# Side-chain swaps in a minibinder against a bacterial YdeI/OmpD-associated protein

The target was the bacterial protein Bacteriocin-protection, YdeI or OmpD-Associated, or possibly one domain of it.

Target sequence: MAAAKQSTLKRAKNPMPPFVREALDGEGLMPAYEARPPYQRNDYLGWISRAKLEATRHKRLRQMLDELRGGTAYMNMAWSPGKRPQG

Starting binder: MSPEKERRLERLDAIAERVLMRLGRRRHERVEREGLSDEEANRLGLRVDRTDARFQAIYERVERQ

Predicted starting complex, target first:
Amino acid sequence: MAAAKQSTLKRAKNPMPPFVREALDGEGLMPAYEARPPYQRNDYLGWISRAKLEATRHKRLRQMLDELRGGTAYMNMAWSPGKRPQG
Amino acid sequence: MSPEKERRLERLDAIAERVLMRLGRRRHERVEREGLSDEEANRLGLRVDRTDARFQAIYERVERQ
């Protein structure tokens, strides 16, 4: 008998919470966010939204904003836009 | 919530963050090394999502104690 879980392995698409949109707009970083590959955008939103503690949620939001502003990091890892295959 | 429960949740969150960052780093390094498409890179995030969800379930149980 085939396992029923195969159809539930799709990755969730995370909606942008209002507080994240407000932060991106307030710092003028929405264009930088939209320039990221779709998987990175989805990762950021899920990561921030899943934090149970408010302090952790704010820390994660701040990290995303800093990485967008700097342009060479992703989740505390080196990333270089414009010279990488986008698929 | 007691101060002891609050400290316990903070320690669990720090551990979870370390674990999730290691999984994410391995995924990211594979994406970059193998030049994976966005679709493939997105799919590899399922493992990270699943792990995060398990930590969230632990947090919920601790909150109920």

All structures and binding outcomes reported here were computed, and none was measured.

## Polar contacts on both binder helices

In trial 1, the binder swaps His28→Glu and Glu32→Gln, both in helix 1, gave higher predicted affinity and were carried forward. Position 28 stayed against target Met77 but exchanged a hydrogen bond to the backbone of target Ala78 for one to Tyr39. Position 32 lost its salt bridge to target Arg84, while binder Met21 gained contact with target Asn76. Neither swap could be credited alone.

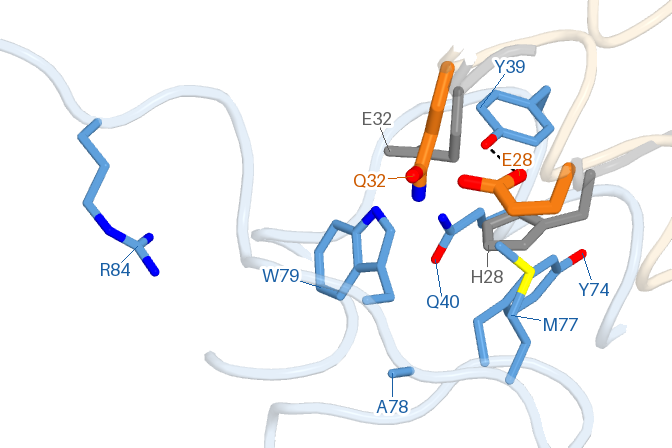
His28→Glu and Glu32→Gln near target Tyr39, Met77, Ala78 and Arg84, with old side chains gray, new ones orange and target residues blue. Each close-up shows one of several predicted models, with close polar atoms joined by dashes; only those that persist from model to model count as bonds in the text.

Trial 2 combined Arg27→Tyr in helix 1 with Asn42→Asp and Asp52→Ala in helix 2; it ranked higher and became the running best. Binder Arg27 had paired with target Asp43 but lay close to the like charge of target Arg11, whereas the tyrosine made no lasting contact. Binder Asp42 formed a salt bridge to that arginine in place of hydrogen bonds. Position 52 gave up salt bridges to target Arg50 and Arg60, and in the shifted pose binder Leu20 met Arg50 and binder Glu17 paired with Arg60. Reduced repulsion and the new seating may both have contributed.

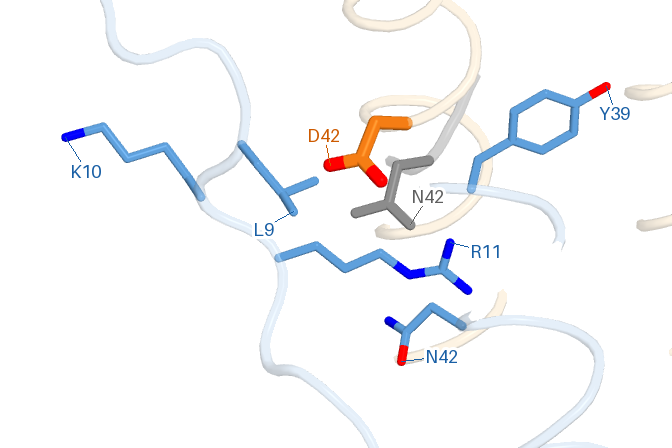
Binder Asn42→Asp beside target Leu9, Arg11 and Tyr39.

Trial 3, with Asp38→Phe, Glu39→Asn and Tyr59→Trp in helix 2, was inferior by the score and was discarded. Phe38 lay against target Pro37, Pro38 and Tyr39, where the aspartate had only grazed the prolines. Position 39 lost its faint contacts, and Trp59 rested on target Lys52 as the tyrosine had. The pose shifted and binder Asp42 left target Leu9, but the contacts offered no clear cause.

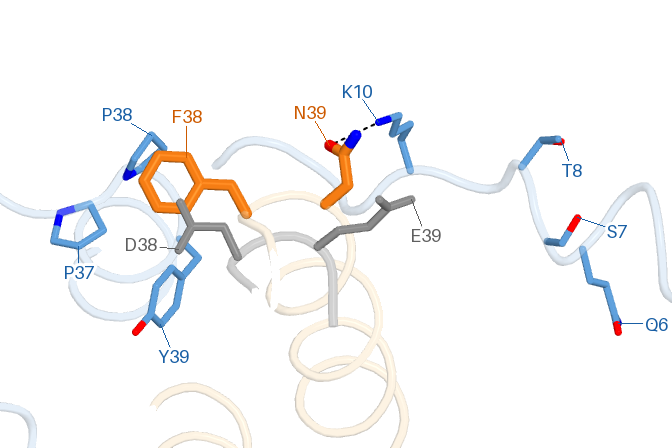
Asp38→Phe and Glu39→Asn near target Gln6, Thr8, Pro37, Pro38 and Tyr39.

## Helix 1 and the target surface from Arg50 to Trp79

In trial 4, the helix 1 swaps Glu17→His, Arg25→Met and Gln32→Val ranked far lower and were dropped. Previously, Glu17 had formed salt bridges with target Arg50 and Arg60, Arg25 had leaned on target Met77, and Gln32 had hydrogen-bonded to the backbone of target Ala78. The variant could not be placed reliably, so loss of the acid facing two arginines was only a possible cause.

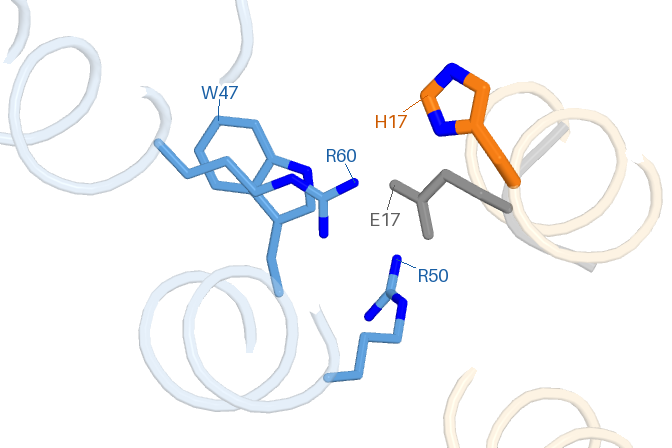
Glu17→His laid onto the earlier design's pose, with target Trp47, Arg50 and Arg60.

Trial 5 paired Arg25→Glu with Glu28→Gln, and predicted affinity was much lower. In the running best, which was retained, both positions touched target Met77, and Glu28 also contacted target Tyr74 and hydrogen-bonded to Tyr39. No dependable binding mode emerged, and the charge reversal at 25 could not be separated from the neutralization at 28.

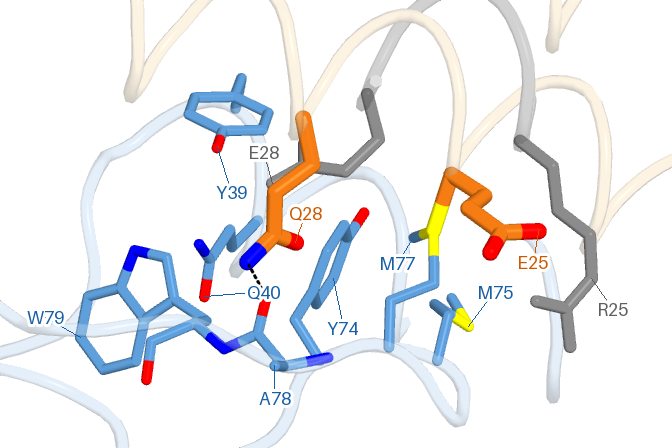
Arg25→Glu and Glu28→Gln with target Tyr39, Tyr74 and Met77.

With Asp13→Leu and Glu17→Leu in helix 1 and Leu46→Phe in helix 2, the modelled interaction in trial 6 got far weaker, and the swaps were set aside. Asp13 had touched target Lys52, and Leu46 target Arg11. The variant's placement was uncertain, but a leucine at 17 could not have kept the salt bridges to target Arg50 and Arg60.

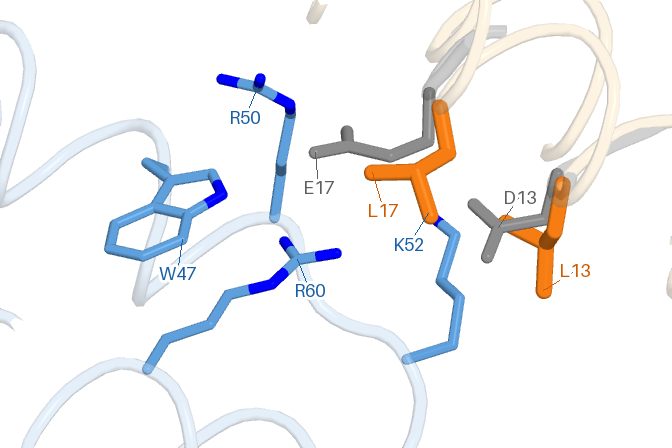
Glu17→Leu and Asp13→Leu laid onto the earlier design's pose, with target Arg50, Lys52 and Arg60.

Trial 7 made the single swap Glu28→His, which was predicted to stabilize the complex and was kept. Histidine preserved the hydrogen bond to target Tyr39 and the contacts with Tyr74 and Met77, while adding Trp79 and a hydrogen bond to the Ala78 backbone. The pose shifted, letting binder Tyr27 meet target Tyr39 and hydrogen-bond to Arg11 and Asp43. A ring apparently suited this largely aromatic patch better than a carboxylate, so the gain in trial 1 may not have come from Glu28.

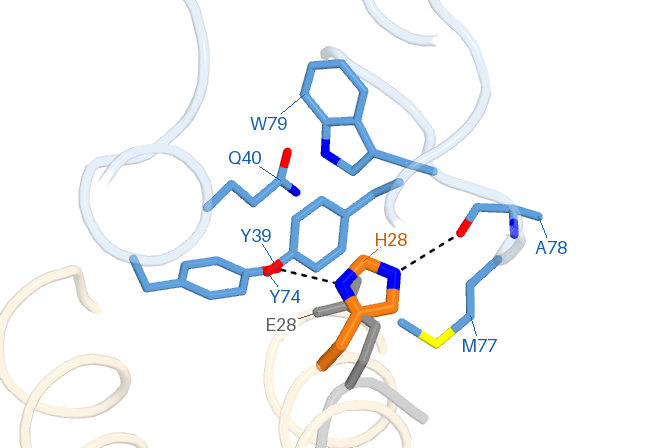
Glu28→His among target Tyr39, Tyr74, Met77, Ala78 and Trp79.

Trial 8 joined Glu17→Arg to the helix 2 swaps Asp42→Ile and Arg43→Leu; it was far inferior by the score and was not kept. Glu17 had hydrogen-bonded to target Trp47 and paired with Arg60, whereas binder positions 42 and 43 had made little or no contact. Repulsion between Arg17 and the target's arginines was a plausible cause, although no trustworthy pose was available to support it.

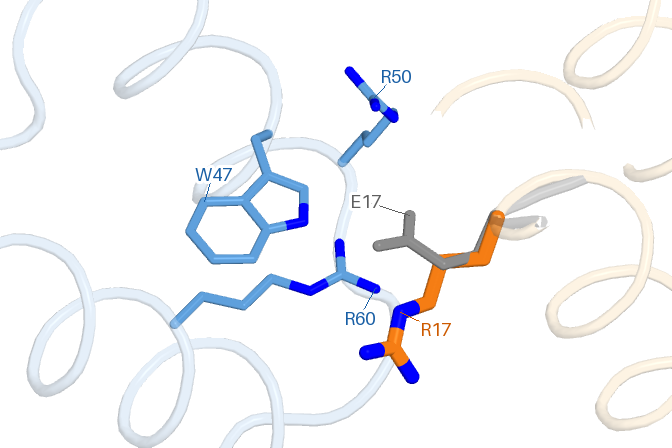
Glu17→Arg laid onto the earlier design's pose, with target Trp47, Arg50 and Arg60.

In trial 9, His28→Val and Arg43→Met left predicted affinity about the same, and the running best stood. Valine touched target Tyr39, Tyr74 and Met77 but lacked histidine's hydrogen bonds and its reach to Trp79. Binder position 43 remained unengaged. Nonpolar contact at 28 thus seemed able to substitute for hydrogen bonding.

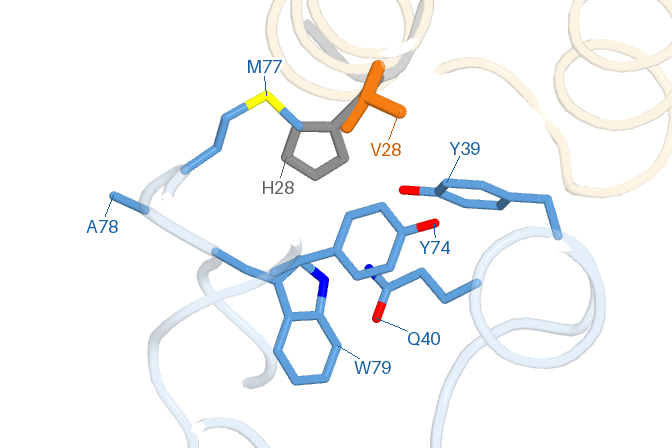
His28→Val among target Tyr39, Tyr74, Met77 and Trp79.

## Around target Trp47 and Tyr39

Trial 10 applied Ala52→Asp in helix 2 and ranked far lower, so alanine stayed. The alanine had made no persistent contact, while the aspartate recovered salt bridges to target Arg50 and Arg60. However, the pose moved: binder Glu17 left target Trp47 and Arg60 for Lys59, and binder Leu20 came away from target Arg50. Asp52 seemed to compete with Glu17 for the same basic patch, drawing the binder into a less favorable position despite new hydrogen bonds elsewhere.

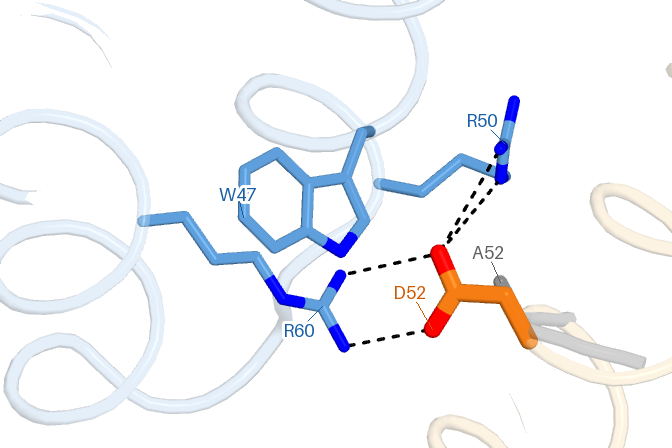
Ala52→Asp, with the old binder laid onto the new pose, near target Trp47, Arg50 and Arg60.

Tyr27→His in helix 1, trial 11, was equivalent by the score and was not adopted. Tyrosine had lain against target Tyr39 and hydrogen-bonded to Arg11 and Asp43. Histidine held none of these contacts steadily, which suggested that they contributed little.

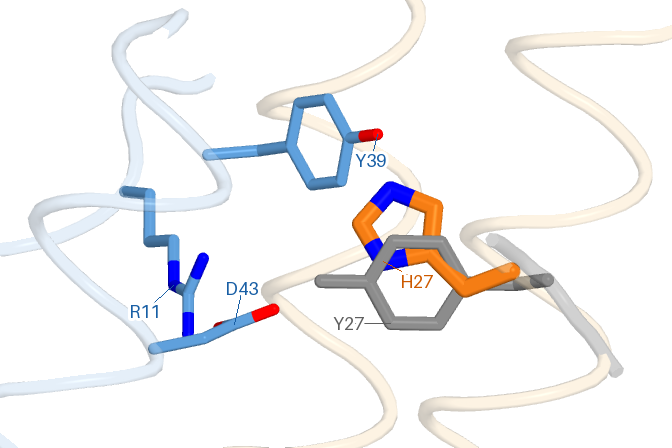
Tyr27→His near target Arg11, Tyr39 and Asp43.

In trial 12, Met21→Gln in helix 1 left the modelled interaction essentially unchanged, and methionine was retained. Its contact with target Met75 gave way to a glancing one with Trp47. The methionine pairing therefore appeared dispensable.

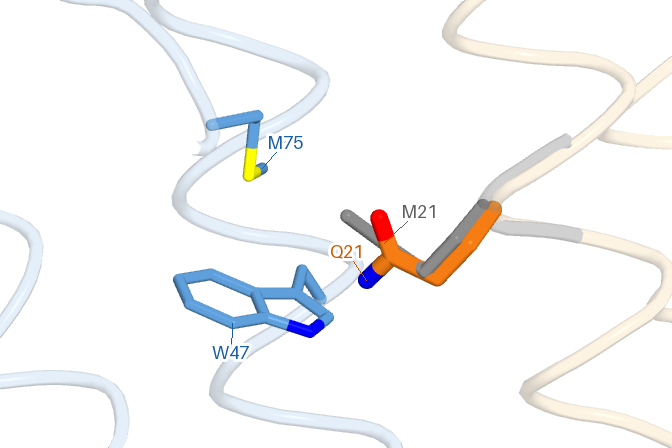
Met21→Gln with target Trp47 and Met75.

Trial 13 introduced His28→Phe, which was superior by the score and entered the running best. Phenylalanine gave up the hydrogen bonds to target Tyr39 and Ala78 and nestled against Tyr39, Tyr74, Met77 and Trp79. It probably suited this patch by combining the nonpolar character of valine with the reach of histidine.

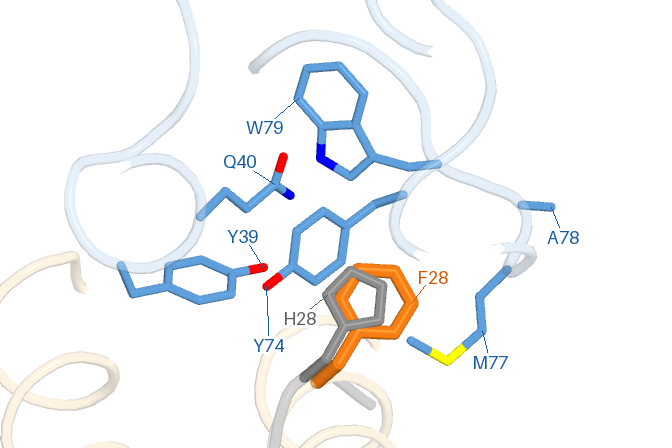
His28→Phe among target Tyr39, Tyr74, Met77 and Trp79.

## Target Arg50, Lys52 and the N-terminal loop

In trial 14, Tyr59→Arg in helix 2 was predicted to destabilize the complex greatly and was discarded. Tyrosine had rested against target Lys52, which the arginine scarcely reached. An aromatic ring can cover a lysine's aliphatic stem, whereas a second positive charge was probably repelled.

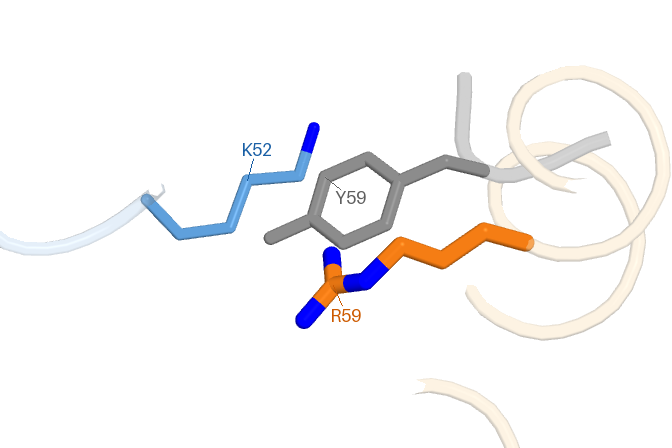
Tyr59→Arg beside target Lys52.

With Tyr27→Arg in trial 15, predicted affinity was lower, and tyrosine remained. Arginine replaced the hydrogen bond to target Asp43 with a salt bridge but again lay near target Arg11. Binder positions 27, 28 and 31 lost their packing against target Tyr39, as did binder Asp49 against target Arg11. Because histidine had been tolerated without lasting contacts, the penalty probably arose from the positive charge and the disturbed neighbors.

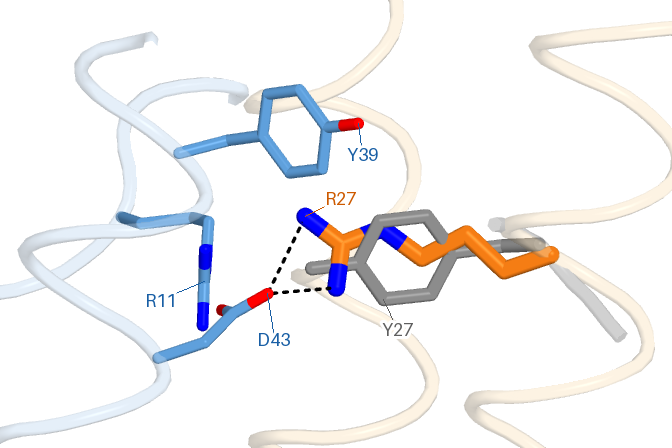
Tyr27→Arg near target Arg11, Tyr39 and Asp43.

Trial 16 tested Ala16→Arg in helix 1; the modelled interaction got much weaker, and the swap was dropped. Alanine had not engaged the target, while arginine lay along target Arg50 and hydrogen-bonded to its backbone. This brought two positive charges together, and binder Gln56 lost its hydrogen bond to target Lys52. Those costs apparently outweighed the added contact.

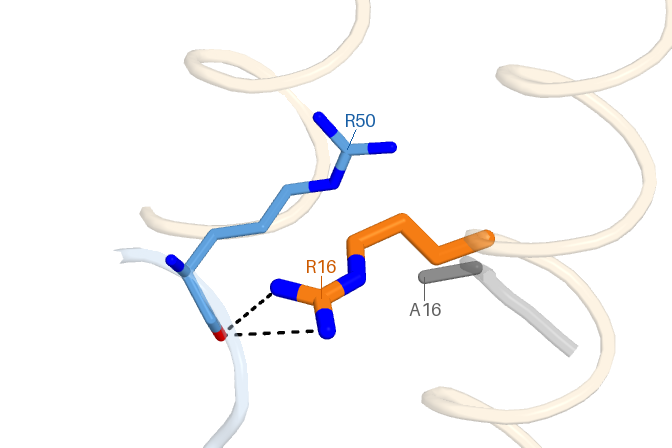
Ala16→Arg beside target Arg50.

Trial 17, Glu39→Gln in helix 2, ranked about level with the running best and did not replace it. Neither side chain held a contact with the target, consistent with charge mattering little there.

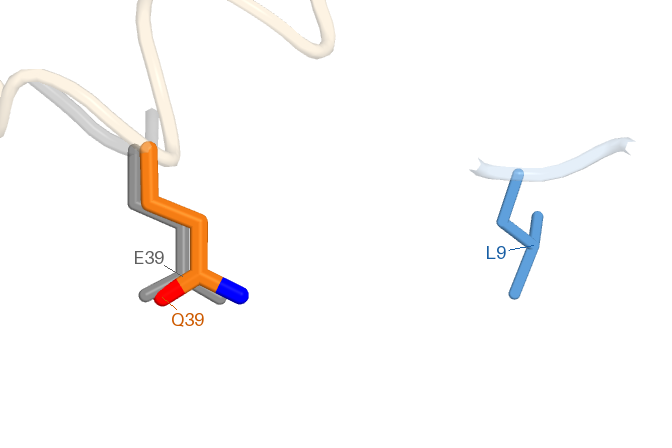
Glu39→Gln with target Leu9.

## The complete interface

The overall best design came from trial 13 and ranked far higher than the start. Its net swaps were Arg27→Tyr, His28→Phe, Glu32→Gln, Asn42→Asp and Asp52→Ala, and its interface was predicted with confidence.

Final binder: MSPEKERRLERLDAIAERVLMRLGRRYFERVQREGLSDEEADRLGLRVDRTAARFQAIYERVERQ

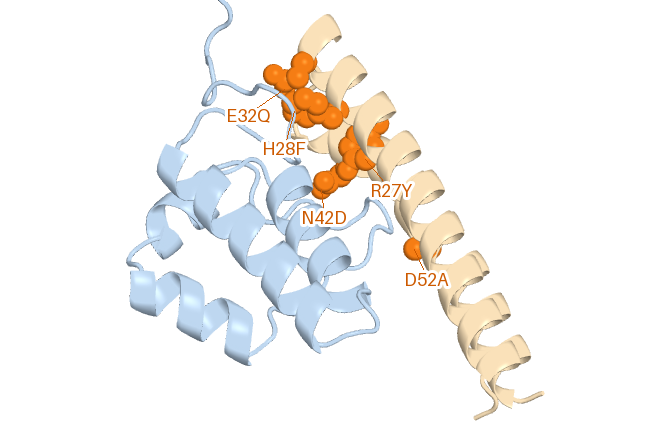
The whole final complex, with the target pale blue, the binder pale orange and side chains that differ from the start as orange spheres.

The predictions favored a binder that served two target surfaces. At the patch formed by target Tyr39, Tyr74, Met77 and Trp79, they preferred a nonpolar aromatic ring at binder position 28, with binder Arg25, Tyr27, Val31 and Ala41 making the surrounding contacts. Along the basic surface, they favored a pose in which binder Glu17 paired with target Arg50 and Arg60, binder Leu20 lay against Arg50, and binder Gln56 and Tyr59 met target Lys52. Every variant lacking the acid at 17 ranked far lower, although each carried other swaps. Binder Asp49 and Asp38 added salt bridges to target Arg11 and Arg84, respectively, but neither was tested alone.

The predictions disfavored arginine at binder positions 16, 27 and 59, each near a positive target residue. Alanine at 16, tyrosine or histidine at 27, and tyrosine at 59 were preferred, while positions 21, 39 and 43 each tolerated a swap. Opposite charge was not sufficient either: at binder position 52, a small neutral alanine was strongly favored over an aspartate whose salt bridges came with a displaced pose.